# Reading a nanobody interface with a DUF1491 protein

The starting design was a nanobody that sat against a DUF1491 domain-containing protein, touching it with all three CDR loops and part of its framework. Every structure and shift in binding described here is a computational prediction, not an experimental observation.

Target sequence: MLLSTDIWVAALIRRAELGGAFATVARKGDARAGAVLVKAVDRREGTARLFSEATRGDGERFWMQPVRSTFEPDLDAYAERAARIDPDIWVVEIEDRDGRHFLTEPVES

Starting nanobody: EVQLVESGGGLVQPGGSLRLSCAASGFTFSDYAMGWFRQAPGQEREFVALISISGVKTDYEDSAKGRFTISRDNAKNTVYLQMNSLKPEDTGVYFCAARGFRRGSLDRVLYWGQGTQVTVSS

Backbone model:
């Protein structure tokens, strides 16, 4: 990520809003360098997915799902545990009728 | 008043089957994703299965895959958990949960049932 985290998060939120989704900062982390968790909520199905940043062996950044469950309370429990371990993380929530995440880097699965 | 009432639990031998039911009232059932959780004595409540609002998506914890099937009948306001090939480690109180949104709002709603006991023992 070339931008500070707060600017990157703001750009994601604006992109989601322009696409017709509702987006919010559920947890604010370190403005400069905090890692980001993105929760994409599918309002039509009542399910959710959680994405975290990861790096491949060749250095390429991508988004992975650290929790296989699509039941939102399980994802929230993961995010709460992650924040206890690393209090600098951000959690961004995007609620969309079609469950879109609006991420621009490659997304695993 | 919102109610989720589980039934169908009981005592069964290893390898046996049970079908749990959860009857819902007091809310628009077809607008909610439905799930099952279980809690063994001295353990935290753990996720077992989920079926989405439309019923198209289902999700299971690893040990339940291939043995348990969640389904829903919106006409009866009921979600089911068919449990096959039961093991002693499946023993616990099974809770039904409903997850949705308030109409016209982003507020999330989560309702819980009171639970039904499942015991898998020789």
């Amino acid at each position: 990520m070339l931008l500070s985290t707060d600017i990157w998060v703001a750009a994601l939120i604006r992109r989601a809003e322009l696409g017709g989704a509702f987006a919010t900062v559920a947890r604010k982390g370190d403005a400069r360098a905090g890692a980001v968790l993105v929760k994409a909520v599918d309002r039509r199905e009542g399910t959710a997915r959680l994405f975290s940043e990861a790096t491949r062996g060749d250095g390429e950044r991508f988004w992975m799902q650290p929790v296989r469950s699509t039941f939102e309370p399980d994802l929230d429990a993961y995010a709460e545990r992650a924040a206890r371990i690393d209090p600098d993380i951000w959690v961004v929530e995007i609620e969309d009728r079609d469950g879109r995440h609006f991420l621009t880097e490659p997304v695993e699965s | 008043e919102v109610q989720l009432v589980e039934s169908g639990g009981g005592l069964v031998q290893p390898g046996g089957s049970l079908r749990l039911s959860c009857a819902a009232s007091g809310f628009t059932f077809s607008d909610y994703a439905m799930g099952w959780f279980r809690q063994a004595p001295g353990q935290e409540r753990e996720f077992v299965a989920l079926i989405s609002i439309s019923g198209v998506k289902t999700d299971y914890e690893d040990s339940a895959k291939g043995r348990f099937t969640i389904s829903r009948d919106n006409a009866k306001n009921t979600v089911y958990l068919q449990m096959n090939s039961l093991k002693p480690e499946d023993t616990g109180v099974y809770f039904c949960a409903a997850r949705g949104f308030r109409r016209g709002s982003l507020d999330r709603v989560l309702y819980w049932g009171q639970g039904t006991q499942v015991t898998v023992s020789s």

Numbering runs sequentially along each chain rather than following an antibody scheme. The binder's CDR2 lay along the target's R43–G46 loop, while binder residues F37, F47, L50, R99 and L110 gathered around target F71. From CDR3, R108 formed salt bridges with target E72, E93 and E95. Each step changed the binder and was compared with the parent, the best design up to that point.

## 1. S52N

With S52N in CDR2, predicted affinity fell sharply. The serine had rested against target E45 and hydrogen-bonded to it. The longer asparagine may have fitted badly, but the variant could not be placed reliably.

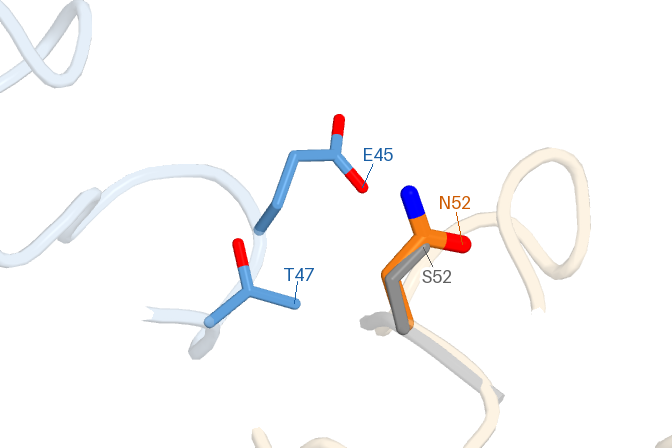
S52N overlaid on the parent's pose near target E45 and T47, with the old side chain gray, the new one orange and target residues blue. The close-ups each come from a single predicted structure, whose polar contacts are dashed; a bond that most other predictions lack is treated as absent in the text.

## 2. L106N/L110N

L106N/L110N left predicted affinity about level, and the parent stayed. N106 kept leucine's contact with target F22 and added a hydrogen bond to R43, while N110 lost target F71 and only grazed P73. Binder F101 also reached target E95. Gains and losses may have cancelled.

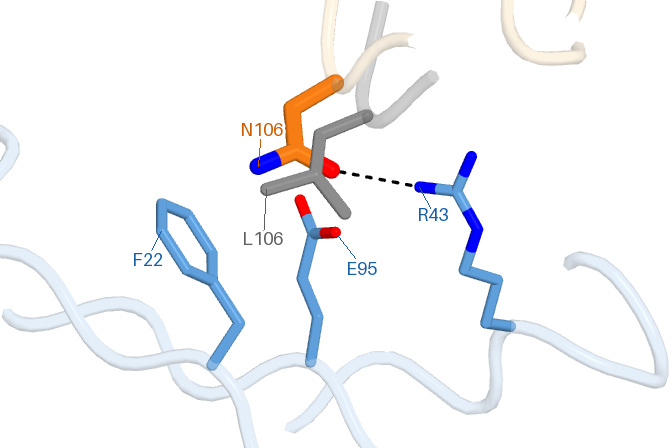
L106N beside target F22, R43 and E95.

## 3. D59T/A97Y

D59T/A97Y made a far poorer predicted binder. D59 had hydrogen-bonded to the backbone of target T70, and A97 had just brushed F71. With no dependable model of the complex, neither change could be singled out.

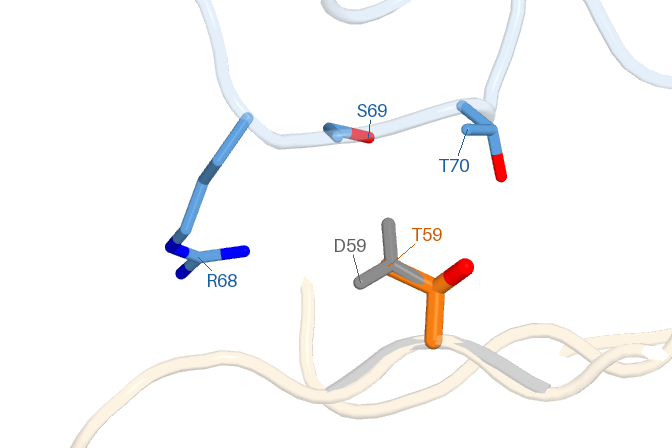
D59T on the parent's pose, with target R68, S69 and T70.

## 4. A33S/I53L

A33S/I53L lowered predicted affinity steeply. Both original residues had touched target G46, and I53 also lay against E45, sharing a backbone hydrogen bond with it. The fit along this loop may be sensitive to shape, though the variant's position was uncertain.

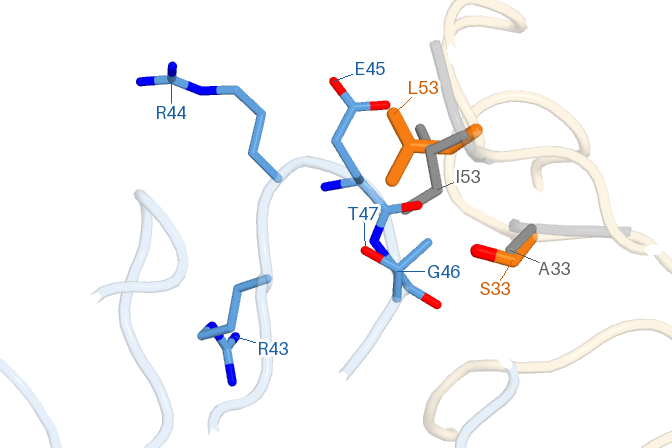
A33S/I53L on the parent's pose, along target R43 to T47.

## 5. S52G

S52G made little difference to predicted affinity and was not kept. Glycine gave up the hydrogen bond to target E45 and only skimmed E45 and T47. Alongside step 1, this suggested that small size mattered more here than the hydroxyl.

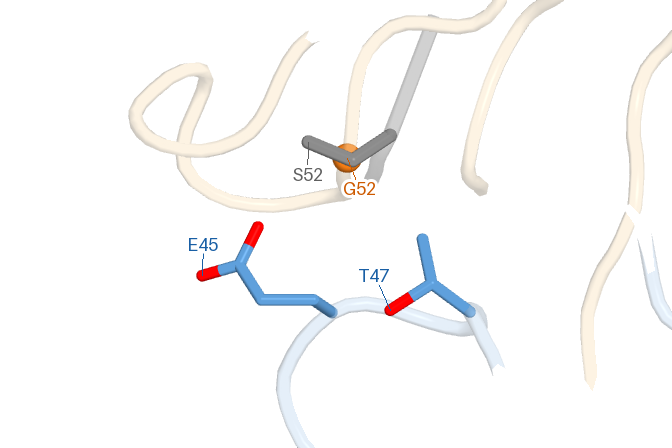
S52G next to target E45 and T47.

## 6. L106R

L106R gave a better predicted binder and became the parent. Arginine preserved the packing against target F22 and added a salt bridge to E95; elsewhere, binder D59 settled against target T70. Arginine's hydrocarbon stem and charged tip plausibly suited a spot where an aromatic ring adjoins an acid.

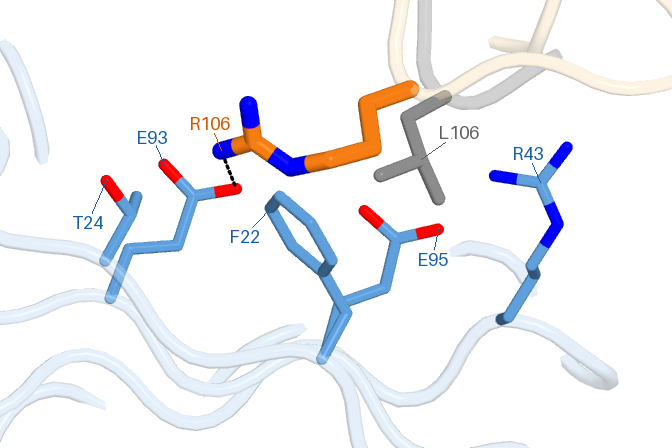
L106R among target F22, R43, E93 and E95.

## 7. L50Y

Predicted affinity dropped a long way with L50Y. Leucine had nestled against target T70 and F71. No trustworthy arrangement emerged for the variant, perhaps because the ring needed more room.

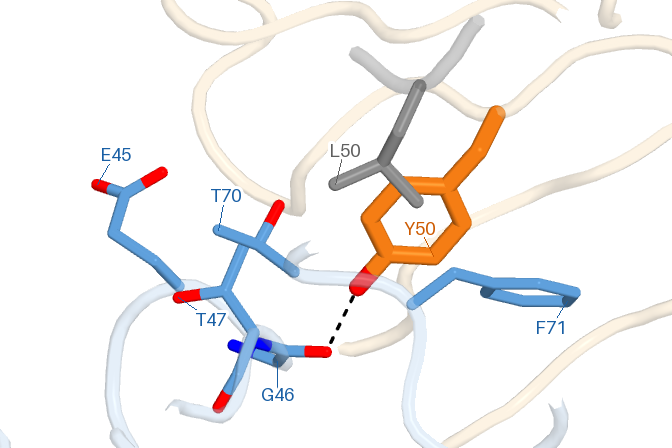
L50Y near target T47, T70 and F71.

## 8. L110D

L110D was a much poorer predicted binder. In this parent, L110 leaned on target P73. The new contacts could not be established, but a charge beside nonpolar surface, near acidic E72, was probably costly.

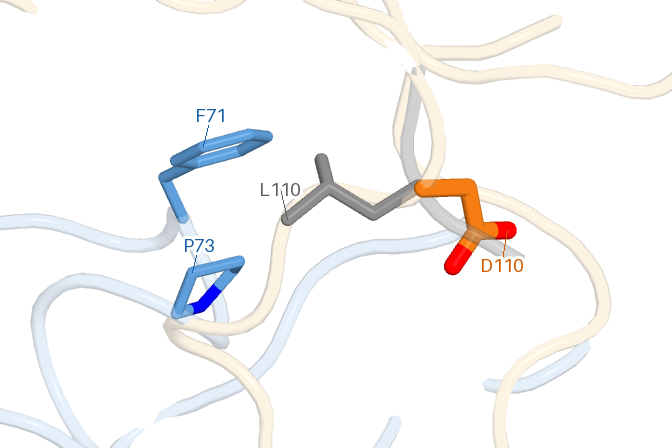
L110D on the parent's pose, beside target F71 and P73.

## 9. A33F

The modelled interface deteriorated badly with A33F in CDR1. Alanine had touched only target G46, whereas phenylalanine also reached T47 and F71. However, binder F47 lost target S69 and F71, and binder D59 lost a hydrogen bond to T70. The ring seemed to gain its contacts at its neighbours' expense.

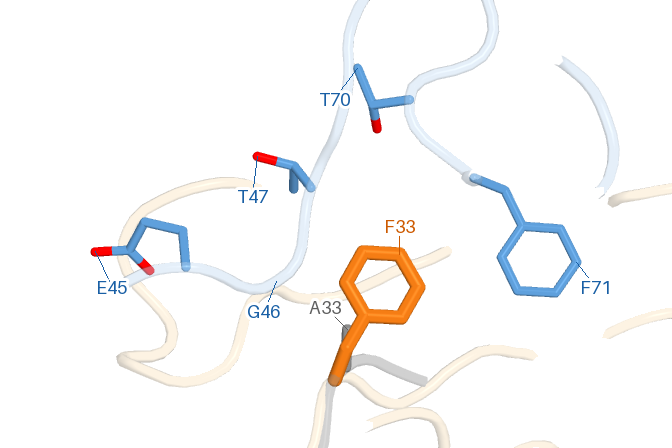
A33F with target G46, T47, T70 and F71.

## 10. L50I/D59N

Predicted affinity rose with L50I/D59N, and both changes joined R106 in the new parent. I50 touched target F71 but no longer T70. N59 kept the packing and the hydrogen bond to T70's backbone, while dropping aspartate's other bond to that residue.

Binder W112 gained contact with target F71, while binder F47, R108 and L110 stopped packing against F71, E72 and P73, respectively. This reshuffling did not clearly explain the gain, nor which change supplied it.

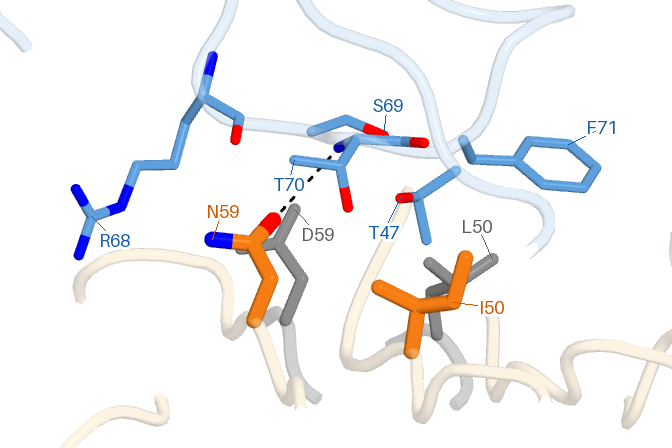
L50I/D59N with target T47 and R68 to F71.

## 11. I53N/S105V

I53N/S105V produced a far poorer predicted binder. I53 had lain against target E45 and G46, and S105 had made a backbone hydrogen bond with R43. Losing isoleucine's nonpolar surface may have hurt, but the changes came together and yielded no reliable structure.

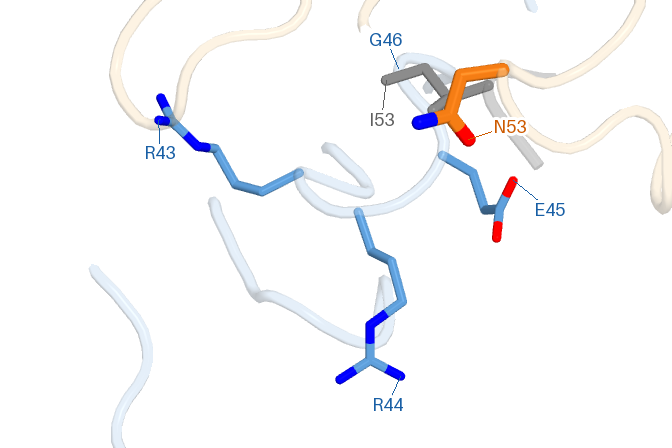
I53N on the parent's pose, along target R43 to G46.

## 12. S52R

S52R sent predicted affinity sharply down. Arginine might have been expected to pair with target E45, serine's partner, yet no convincing complex resulted. As with asparagine, lack of space was a likely reason.

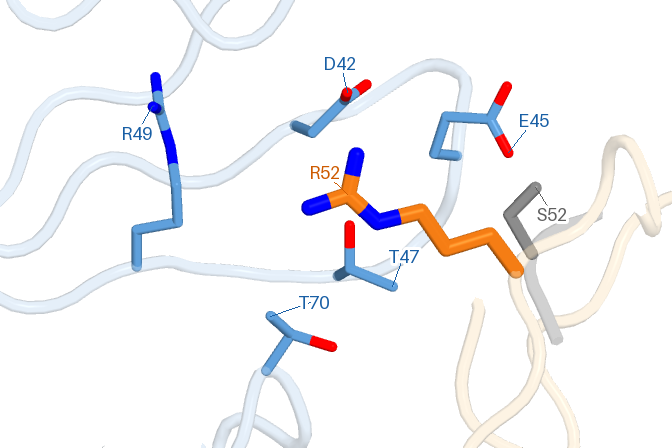
S52R amid target D42, E45, T47 and R49.

## 13. I50L/F101Y

I50L/F101Y was a poorer predicted binder. Leucine again touched target T70 as well as F71, and binder N59 gained a hydrogen bond to T70. Y101 lay against target R43 just as phenylalanine had. These contacts did not account for the decline.

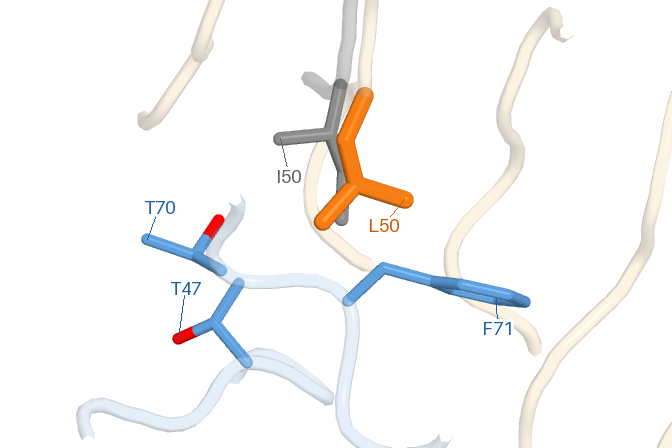
I50L beside target T47, T70 and F71.

## 14. I50L/F101H

With I50L/F101H, predicted affinity fell heavily. I50 had contacted target F71 and F101 had covered R43; where their replacements sat was unclear. Only position 101 differed from step 13, so histidine fared worse than tyrosine, possibly because its smaller, polar ring offered arginine less packing surface.

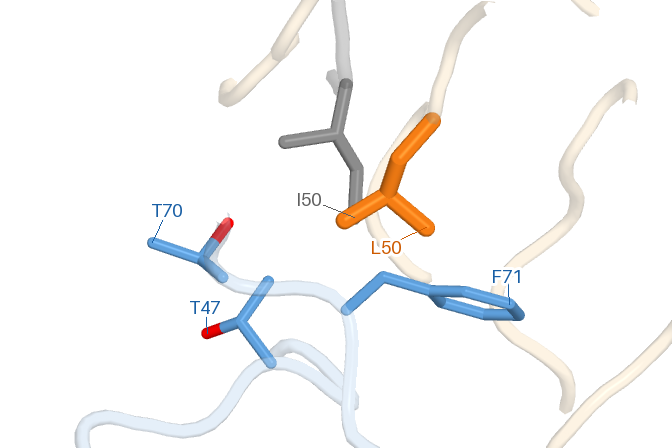
I50L with target T47, T70 and F71 nearby.

## 15. S105N/L110D

The modelled interface deteriorated severely under S105N/L110D. In the parent, S105 made its backbone hydrogen bond with target R43, and L110 touched F71. The variant had no well-defined placement, echoing L110D alone, so the effect of S105N remained unknown.

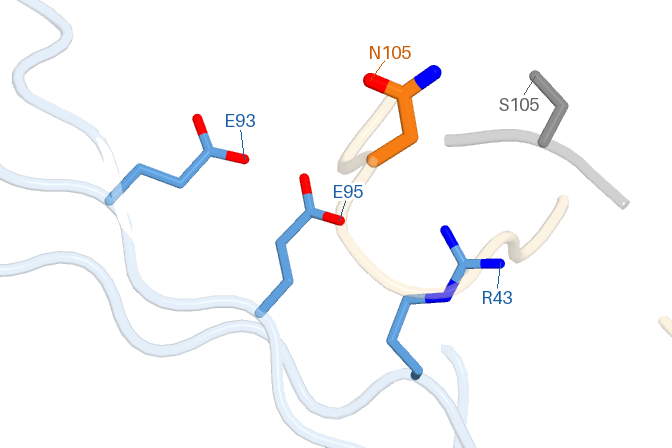
S105N on the parent's pose, near target R43, E93 and E95.

## 16. A33Y/S52R

A33Y/S52R was a much weaker predicted binder. Small residues facing target G46 and E45 had both become large. The new geometry was uncertain, but crowding would agree with steps 9 and 12.

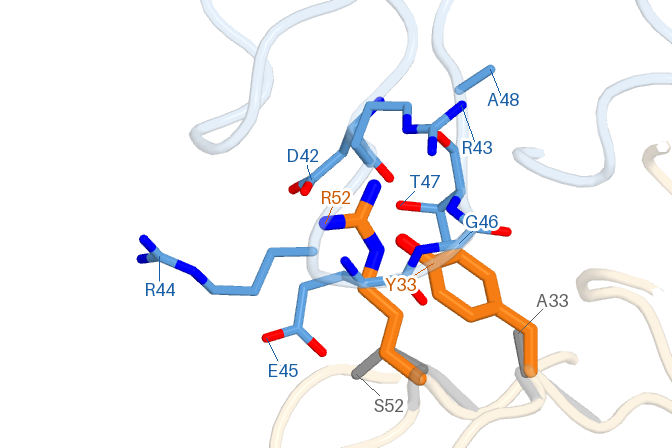
A33Y/S52R on the parent's pose, along target D42 to A48.

## 17. I53W/R106F

Predicted affinity plunged with I53W/R106F. Phenylalanine could not replace R106's salt bridge to target E95, and tryptophan may have been too bulky for isoleucine's place against E45 and G46. No credible model was available to separate these possibilities.

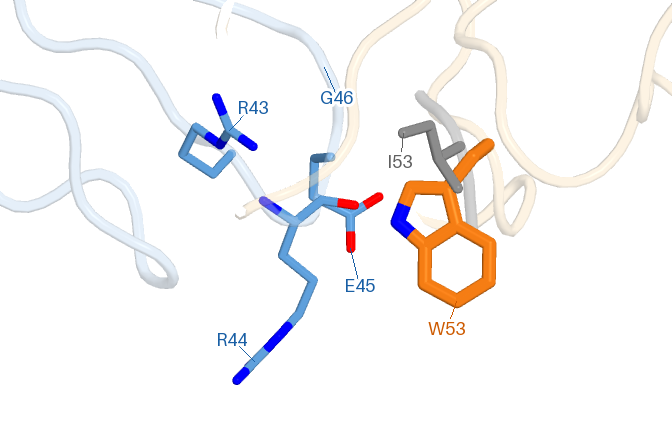
I53W on the parent's pose, beside target R43 to G46.

## 18. N59D/R106S

N59D/R106S reduced predicted affinity. D59 made the same contacts with target T70 as asparagine, and binder F47 regained target F71. S106 lost target F22 and offered E95 a hydrogen bond in place of a salt bridge. That loss fitted step 6, although N59D may also have contributed.

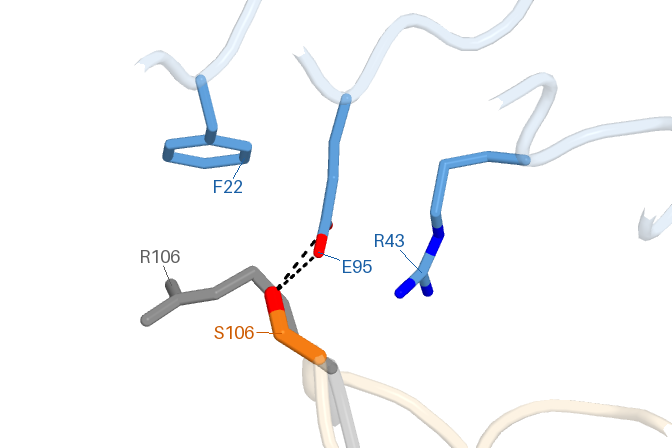
R106S with target F22, R43 and E95.

## The final design

The best design came from step 10 and carried L50I/D59N/L106R. It was a far better predicted binder than the start, with a confidently modelled interface.

Final nanobody: EVQLVESGGGLVQPGGSLRLSCAASGFTFSDYAMGWFRQAPGQEREFVAIISISGVKTNYEDSAKGRFTISRDNAKNTVYLQMNSLKPEDTGVYFCAARGFRRGSRDRVLYWGQGTQVTVSS

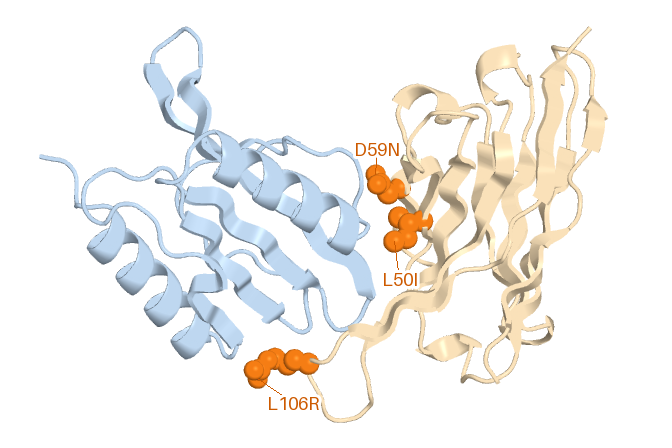
The final complex, with the target pale blue, the binder pale orange and side chains that differ from the start as orange spheres.

## What this target wants from a binder

Around target F71, the predictions favored a largely nonpolar surround, supplied by binder F37, I50, L110, W112 and R99. Isoleucine at 50 did best together with asparagine at 59, which bonded to the target's T70 backbone.

At the target's acidic residues, they favored arginine. Binder R99 paired with E72, R108 with E72, E93 and E95, and R106 with E95 while also covering F22. Nearby, the best design kept phenylalanine at 101 against target R43.

Along target E45 and G46, the models preferred a close fit: alanine at binder position 33, serine or glycine at 52 and isoleucine at 53, with S54 adding hydrogen bonds. They argued against aromatic bulk at 33 or 50, larger residues at 52, histidine at 101 and aspartate at 110.